Substitutions in a nanobody directed at a bacterial ClpX-type ZB domain-containing protein

The target was a bacterial ClpX-type ZB domain-containing protein, represented by this sequence: MQREGADLDNMQPEDFICDFSRRAWDGSFPMVEGHRGALISGDCLTVAFRFVVLEEQTSLEPGYTCTMCLEERKDRCWQSPAYEDALICLRCIRQGSTKLDKDPDWDWTKPKAENPAEPAS

Starting nanobody, numbered sequentially along the chain: QVQLVETGGGLVQPGGSLRLSCTASGFTLREYFMNWVRQAPGKGLEWLSRIGDFLGTTKYADSVKGRFTISRDNAKNTLYLQMNSLQPDDTAVYFCARGDGLDYDGLGALDSWGQGTQVTVSS

Modelled complex:
């Protein structure tokens, strides 16, 4: 999302805001752009990837609208725990994570599964 | 009805330039990520470039970065690809395509395509 009052013809770094955490960008961390200026930070994408891809969980039933692609979706999603209107679908998690993993400007990588040899207590 | 029509292809000598146009109808171009894709003779599809919907941010495949420029004219509902320093291996059919997801540099979320325009780079 964009900061309220941002000049769209002269955007500053702090005008770019993660839809899922409401953290303003300072140029030090990656963000992935969705439709109509939607933004997800790398940190939020890590959490969404773990929840939806690795743990195979979903926050909502099919028929929700994804914040990033603006489509009504039938796949699994992650809902921001802080901002219940912020939703990212499995397809957008995969696409955004693949893009960010390949981006040479950032040290972000796809999360890996927990060590399976570790016993459940 | 969604339609995309490419124009501006043709024959050009190596080192030459062309500008392709893609006119959209049935939707507002600025509301979607728009892409250029090409297919060389006997080859698969190659994604080339994307322009973001609201912010208009651009991305390029490494094969064309620095030579090709994607742009748009929202008032004319038209997408452009400026191609400079063309070489024989740029010979292909060039397509514009509408994105329906966050596939910034791939083919996976392209839901509407134009008919293509032929670009031939030959001496």
């Amino acid at each position: 999302m964009q900061r309220e009052g941002a000049d769209l013809d002269n955007m500053q770094p702090e005008d770019f805001i993660c839809d899922f955490s409401r953290r303003a960008w300072d140029g030090s961390f990656p963000m992935v752009e969705g439709h109509r200026g939607a933004l997800i930070s790398g940190d939020c994408l890590t959490v969404a990837f773990r929840f939806v891809v690795l743990e195979e969980q979903t926050s909502l039933e099919p028929g929700y609208t994804c914040t990033m692609c603006l489509e009504e979706r039938k796949d699994r999603c992650w809902q921001s725990p802080a901002y219940e209107d912020a939703l990212i679908c499995l397809r957008c998690i995969r696409q955004g994570s693949t893009k960010l993993d390949k981006d040479p400007d950032w040290d972000w990588t796809k999360p890996k599964a927990e060590n399976p040899a570790e016993p459940a207590s | 009805q969604v339609q995309l029509v490419e124009t501006g292809g043709g024959l050009v000598q190596p080192g030459g330039s062309l500008r392709l146009s893609c006119t959209a109808s049935g939707f507002t171009l600025r509301e979607y990520f728009m892409n250029w894709v090409r297919q060389a003779p006997g080859k698969g599809l190659e994604w080339l470039s994307r322009i973001g919907d609201f912010l208009g941010t651009t991305k390029y495949a490494d094969s064309v970065k620095g030579r090709f420029t994607i742009s748009r004219d929202n008032a004319k509902n038209t997408l452009y690809l400026q191609m400079n320093s063309l070489q024989p291996d740029d010979t292909a059919v060039y397509f514009c395509a509408r994105g329906d997801g966050l596939d910034y540099d791939g083919l996976g979320a392209l839901d509407s395509w134009g008919q293509g325009t032929q670009v031939t780079v030959s001496s």

All structures and changes in binding were computational predictions rather than measurements.

The first mutant carried p.Leu55Ile in CDR2 and had lower predicted affinity than the starting nanobody, which remained the template. Leu55 had rested against target Gln2, Phe16, Glu33 and Gly37. The mutant could not be placed reliably on the target, so its contacts were unknown, but branching next to the backbone may have suited this patch poorly.

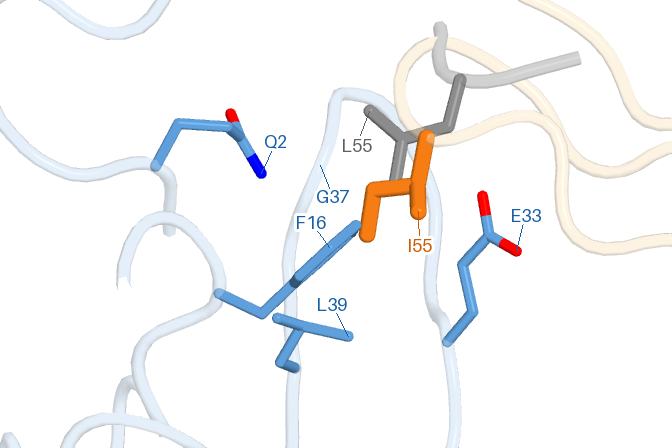
The p.Leu55Ile site, with the old side chain in gray, the new one in orange, and target residues including Gln2, Phe16 and Glu33 in blue. The close-ups each come from a single predicted structure, whose polar contacts are dashed; the discussion ignores those that don't recur across predictions.

Combining p.Phe33Leu in CDR1 with p.Gly101Trp and p.Asp103Leu in CDR3 decreased predicted affinity. In the template, Phe33 lay across target Glu33, Gly34 and His35, the Gly101 backbone hydrogen-bonded to target His35, and Asp103 grazed target Gln95. No dependable complex emerged. Loss of the ring or crowding by tryptophan could have contributed, but the effects were not separable.

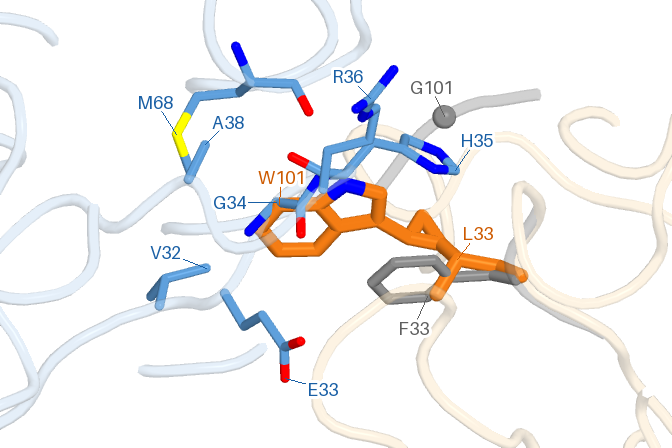
Substitutions p.Gly101Trp and p.Phe33Leu, overlaid on the template's pose near target Glu33, Gly34, His35 and Met68.

With p.Gly108Asp in CDR3, predicted affinity increased, and this mutant became the template. Neither glycine nor aspartate made a persistent contact with the target. Binder Tyr104 even lost its packing against target Val32 and its hydrogen bond to the target Glu33 backbone, so the contacts did not explain the gain.

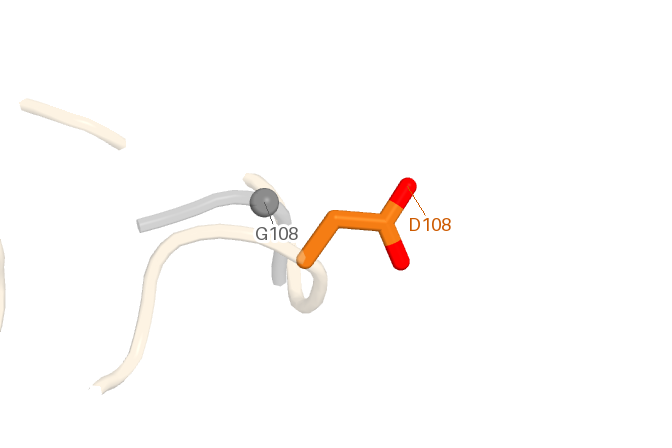
The p.Gly108Asp site, with the earlier binder overlaid on the new pose and no target residue near enough to draw.

The predicted effect of p.Leu102Pro in CDR3 was negative. Leu102 had nestled against target Met68 and Cys92 while its backbone hydrogen-bonded to target Gln95, whereas the mutant had no well-defined binding mode. Proline has a shorter reach, lacks an amide hydrogen and restricts the backbone, any of which might have disturbed this arrangement.

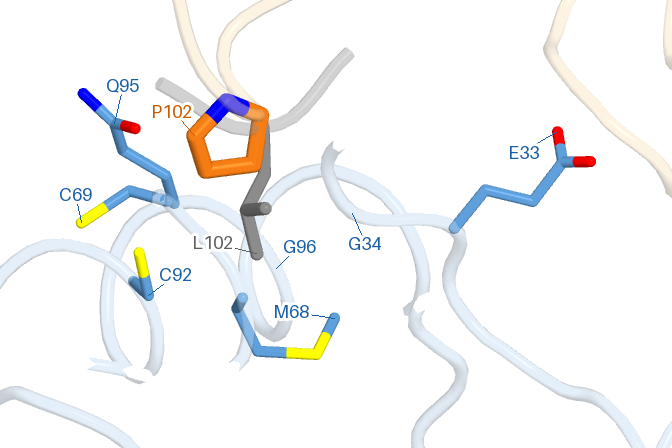
Substitution p.Leu102Pro beside target Met68, Cys92 and Gln95.

Introducing p.Leu55Phe in CDR2 gave much lower predicted affinity. Leucine's contacts with target Gln2, Phe16, Glu33 and Gly37 gave way to an uncertain placement of the binder. Phenylalanine is also hydrophobic, but its larger, rigid ring may have been hard to accommodate with the loops of this particular template.

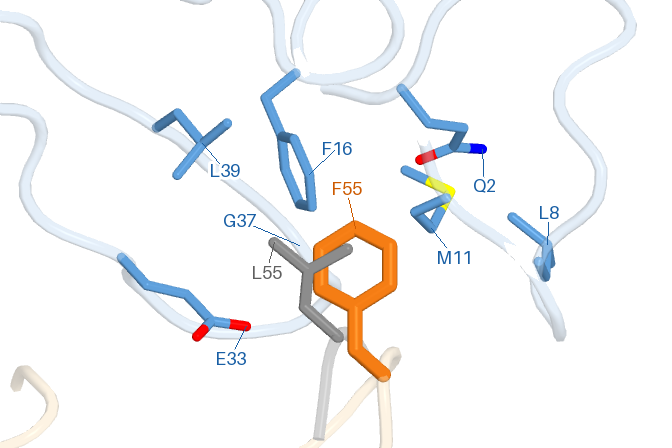
Substitution p.Leu55Phe among target Gln2, Phe16, Glu33 and Gly37.

A mutant combining p.Glu31His in CDR1 with p.Gly52Asn and p.Asp53Thr in CDR2 had higher predicted affinity, and all three substitutions were carried forward. Where Glu31 had only brushed target His35, His31 packed against target Arg36 and formed a backbone-to-backbone hydrogen bond with it. Asn52 turned glycine's marginal contact with target Glu33 into a hydrogen bond, and the backbone of binder Phe33 gained one to target His35.

Thr53 made no lasting contact, giving up the aspartate's packing against target His35 and its hydrogen bonds to that histidine and the target Arg36 backbone. However, it also removed a negative charge near target Glu33. Offering that carboxylate a neutral donor in place of a repelling acid plausibly helped, although no substitution was tested alone.

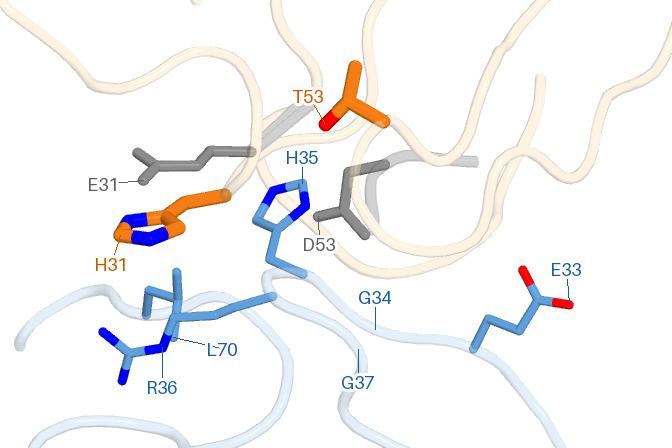
Substitutions p.Asp53Thr and p.Glu31His near target Glu33, His35 and Arg36.

Together, p.Asn52Asp in CDR2 and p.Gly99Ser and p.Tyr104Ser in CDR3 had a strongly negative predicted effect. In the template, Asn52 hydrogen-bonded to target Glu33, the Gly99 backbone bonded to target His35, and Tyr104 leaned on target Gln95. The mutant's position was unresolved. Aspartate would have put an acid beside target Glu33 again, a plausible penalty, though either serine might also have contributed.

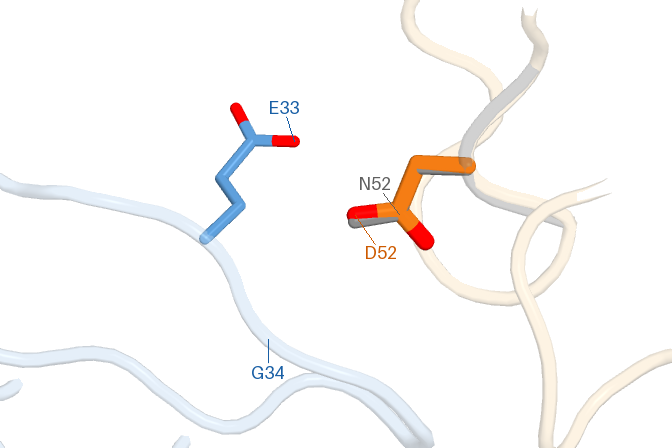
Substitution p.Asn52Asp, overlaid on the template's pose beside target Glu33 and Gly34.

For p.Gly101Phe in CDR3, predicted affinity decreased sharply. The ring touched target Val32, Glu33, Gly34, Met68, Cys69 and Cys92, but glycine's backbone hydrogen bond to target His35 disappeared. Binder Leu102 also lost its backbone bond to target Gln95, and binder Leu55 its contact with target Gln2. The added packing apparently came at the cost of seating the loop backbone properly.

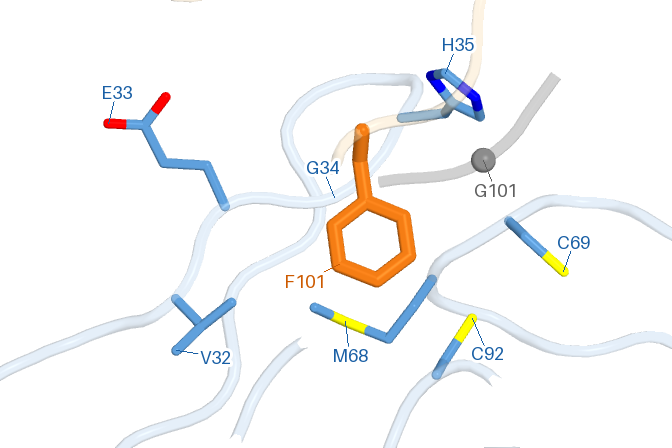
Substitution p.Gly101Phe near target Gly34, His35, Met68 and Cys92, with the template overlaid on the mutant's pose.

The CDR2 substitution p.Thr57Val left predicted affinity far lower. Thr57 had both packed against and hydrogen-bonded to target Glu33, and no reliable complex was obtained with valine. Because valine is nearly the same shape but has a methyl in place of the hydroxyl, the result pointed to that hydrogen bond as an important one.

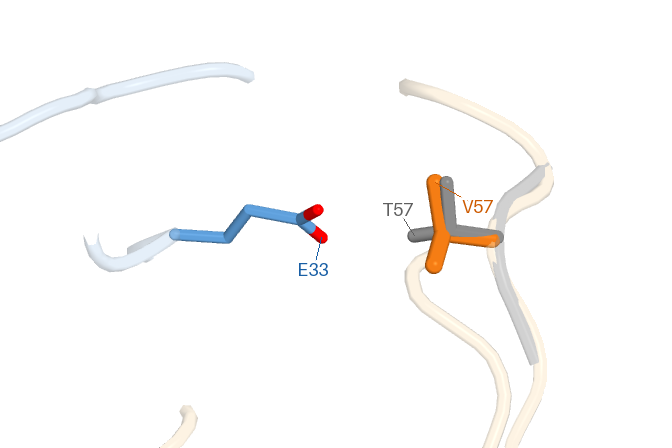
Substitution p.Thr57Val, overlaid on the template's pose next to target Glu33.

When p.His31Tyr and p.Phe33Tyr in CDR1 accompanied the CDR3 reversion p.Asp108Gly, predicted affinity decreased greatly. Both tyrosines preserved their predecessors' contacts, and Tyr33 added a hydrogen bond to the target Glu33 backbone. Gly108 lost the aspartate's faint contact with target Arg91, while binder Arg50 came near the similarly charged target Lys99. That repulsion and the reversal of an earlier gain may have mattered, but the contacts did not clearly account for so large a loss.

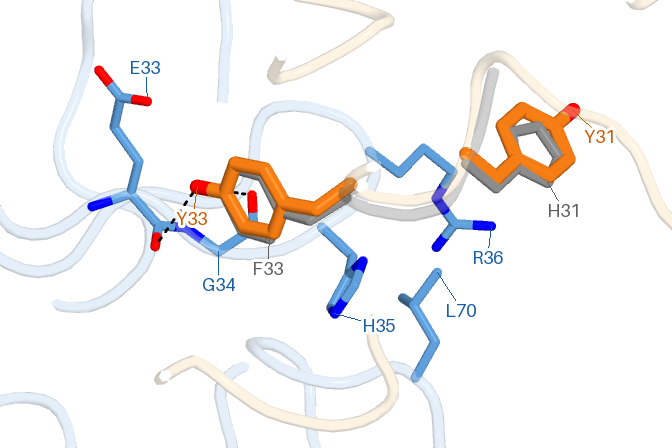
Substitutions p.Phe33Tyr and p.His31Tyr alongside target Glu33, Gly34, His35 and Arg36.

The combination of p.Tyr32Gln in CDR1 with p.Tyr104Asn and p.Ala109Ser in CDR3 had much lower predicted affinity. Tyr32 had packed against target His35 and Leu70, and Tyr104 against target Gln95, but neither smaller amide held a contact. Binder position 109 remained peripheral. Hydrogen bonds from binder His31, Phe33 and Asn52 were lost, while binder Arg50 formed a salt bridge with target Glu33 and approached target Lys99. This suggested a broad shift of the interface that the new salt bridge could not offset.

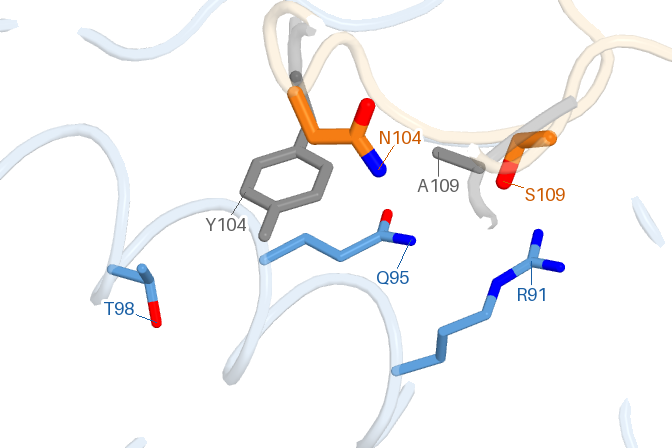
Substitutions p.Tyr104Asn and p.Ala109Ser near target Arg91, Gln95 and Thr98.

On its own, p.Tyr32His left predicted affinity essentially unchanged and was not adopted. Histidine only skimmed target His35 and gave up the packing against target Leu70. The backbone of binder His31 switched its hydrogen bond from target Arg36 to His35, and binder Phe33 lost its own bond to that histidine. Tyrosine's packing therefore seemed dispensable, at least with another ring in its place.

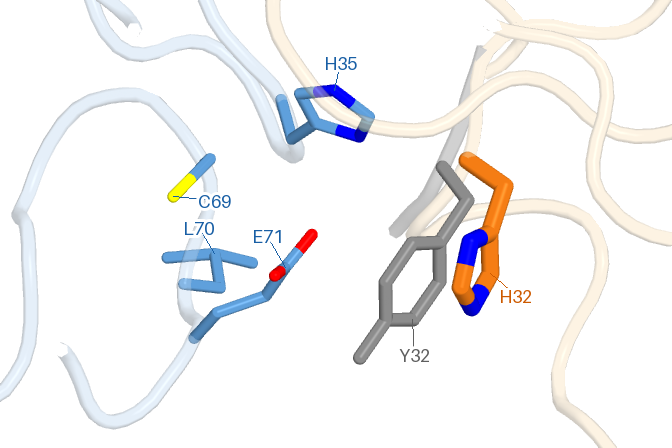
Substitution p.Tyr32His beside target His35 and Leu70.

The predicted effect of p.Asp100Gly in CDR3 was positive, making this mutant the template. Asp100 had formed a salt bridge with target Arg91, whereas glycine only lightly touched target His35, Glu71 and Arg91. The backbone of binder Gly101 gained a hydrogen bond to target Glu71, and binder Leu55 lost contact with target Gly37. Asp100 had lain near that same glutamate in the starting complex, so removing its charge, or freeing the backbone, may have outweighed the salt bridge.

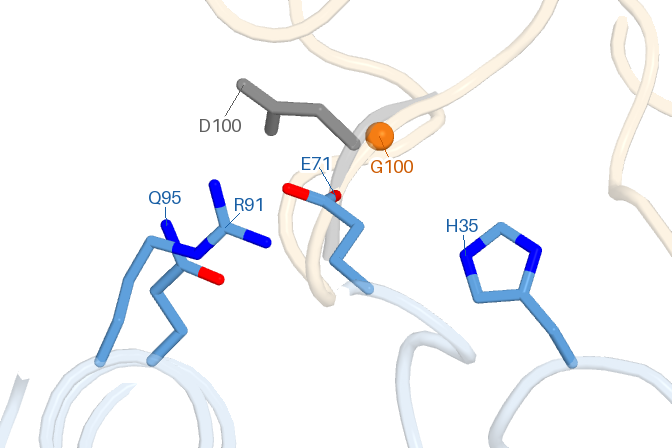
Substitution p.Asp100Gly near target His35, Glu71 and Arg91.

On this template, p.Leu55Phe had a roughly neutral predicted effect, and leucine was retained. The ring kept the contacts with target Phe16 and Glu33, lost Gln2, and reached Gly37 and Leu39. Its contrast with the earlier large penalty suggested that the intervening substitutions had made a ring tolerable here.

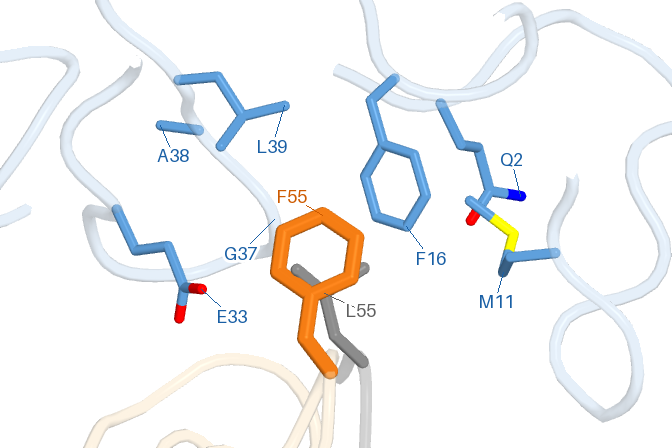
Substitution p.Leu55Phe among target Phe16, Glu33, Gly37 and Leu39.

With p.Gly99Ala in CDR3, predicted affinity was higher, and the substitution joined the template. Like glycine, alanine made only glancing contact with target His35. Elsewhere, binder Tyr104 gained packing against target Glu33, and binder Gly101 lost its bond to target Glu71. The methyl group may have acted indirectly by restricting the loop's conformation, since it added no direct contact.

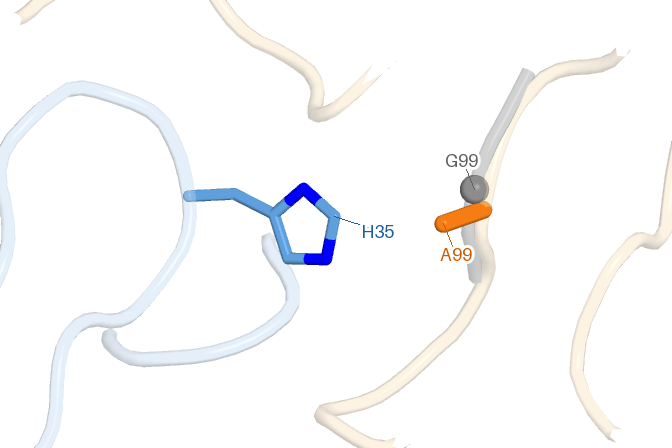
Substitution p.Gly99Ala next to target His35.

The p.His31Trp mutant in CDR1 had about the same predicted affinity as the template and was not carried forward. Tryptophan reproduced both the packing against target Arg36 and the hydrogen bond between the two backbones. An interaction made partly through the main chain could reasonably be insensitive to ring size.

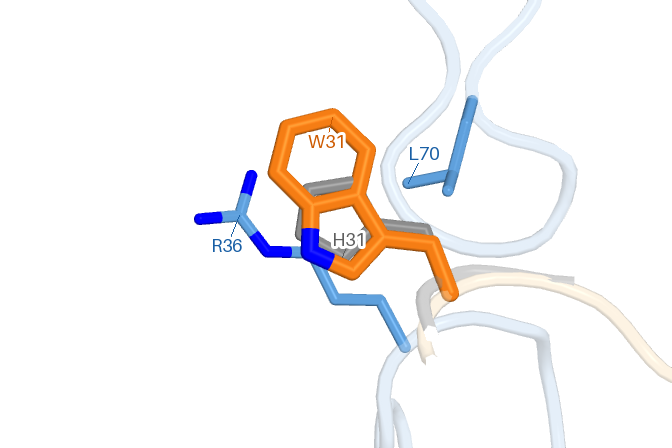
Substitution p.His31Trp beside target Arg36 and Leu70.

Introducing p.Gly101Gln in CDR3 decreased predicted affinity markedly. Glutamine packed against target Arg91 and hydrogen-bonded to target Gln95, and binder Leu55 regained contact with target Gly37, but glycine's backbone bond to target His35 was lost. A polar side chain thus fared like phenylalanine, suggesting that this position depended on glycine's small size or backbone freedom.

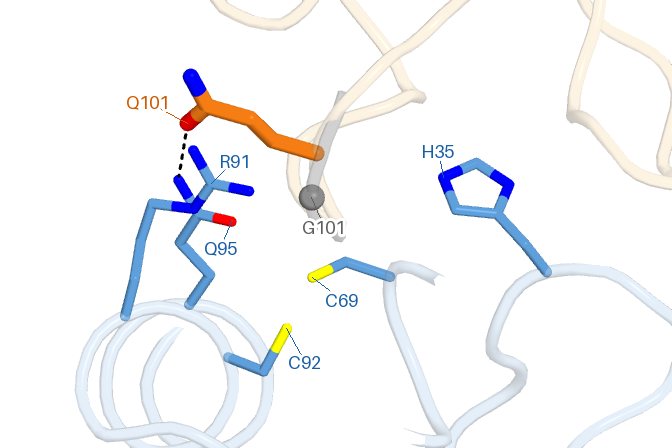
Substitution p.Gly101Gln near target His35, Arg91 and Gln95.

For p.Phe33Arg in CDR1, the predicted effect was strongly negative. Arginine kept the packing and backbone bond with target His35 and added a hydrogen bond to the target Glu33 backbone. However, it lost the ring's packing against target Glu33 and Gly34 and brought a positive charge near target Lys99. Binder Leu102 also lost a backbone bond to that lysine, and binder Asp103 and Tyr104 stopped packing against target Gln95 and Glu33, respectively. Repulsion and poorer fit probably unsettled CDR3.

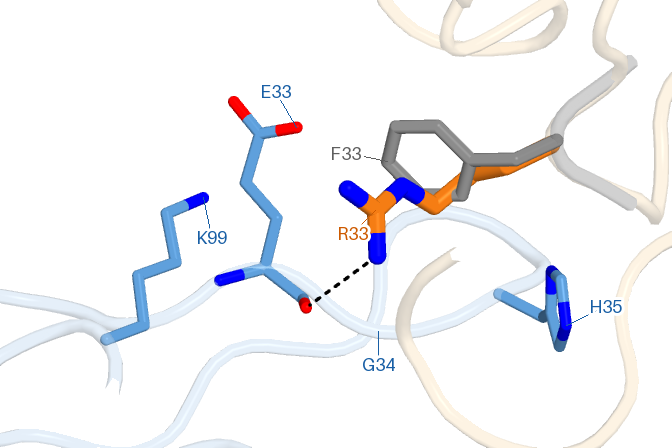
Substitution p.Phe33Arg alongside target Glu33, Gly34, His35 and Lys99.

The best design was the template carrying p.Glu31His, p.Gly52Asn, p.Asp53Thr, p.Gly99Ala, p.Asp100Gly and p.Gly108Asp. Its predicted affinity was far higher than that of the starting nanobody, and its interface was modelled with confidence. Its sequence was: QVQLVETGGGLVQPGGSLRLSCTASGFTLRHYFMNWVRQAPGKGLEWLSRINTFLGTTKYADSVKGRFTISRDNAKNTLYLQMNSLQPDDTAVYFCARAGGLDYDGLDALDSWGQGTQVTVSS

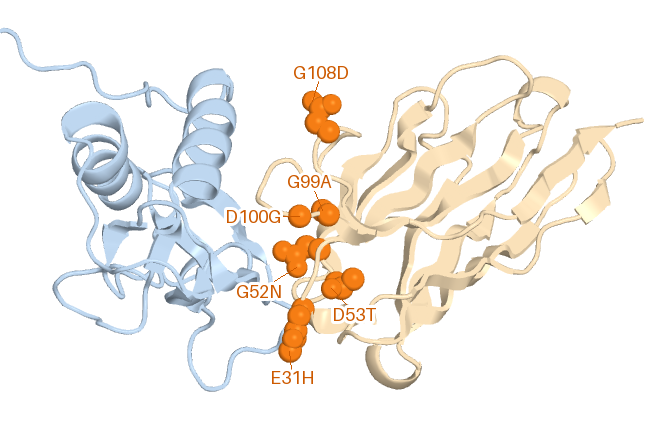
The whole final complex, with the target in pale blue, the binder in pale orange, and side chains that differ from the start as orange spheres.

Overall, the predictions favored a binder that fitted closely along target Glu33 to Gly37. Target Glu33 was best met by neutral hydrogen-bond donors, namely binder Thr57 and, on less direct evidence, Asn52. Binder Phe33 supplied an uncharged ring over this stretch, and its backbone and that of Gly101 bonded to target His35. Histidine or tryptophan served at binder position 31, and tyrosine or histidine at 32. Binder Phe54 and Leu55 provided hydrophobic side chains around target Gln2, Phe16 and Gly37, although Phe54 was never varied.

In CDR3, the predictions favored alanine at 99, glycine at 100 and 101, and, for reasons the contacts left open, aspartate at 108. Binder Leu102 covered target Met68 and Cys92, while Asp103, Tyr104 and Asp105 engaged the target helix bearing Gln95 and Lys99, with Asp105 forming a salt bridge to the lysine. The predictions disfavored bulky side chains at binder position 101, proline at 102, arginine at 33, isoleucine at 55, loss of the hydroxyl at 57 and, more tentatively, acids near target Glu33. Added side-chain contacts did not raise predicted affinity when they displaced the backbone hydrogen bonds of binder Gly101 to target His35 or of binder Leu102 to the target helix.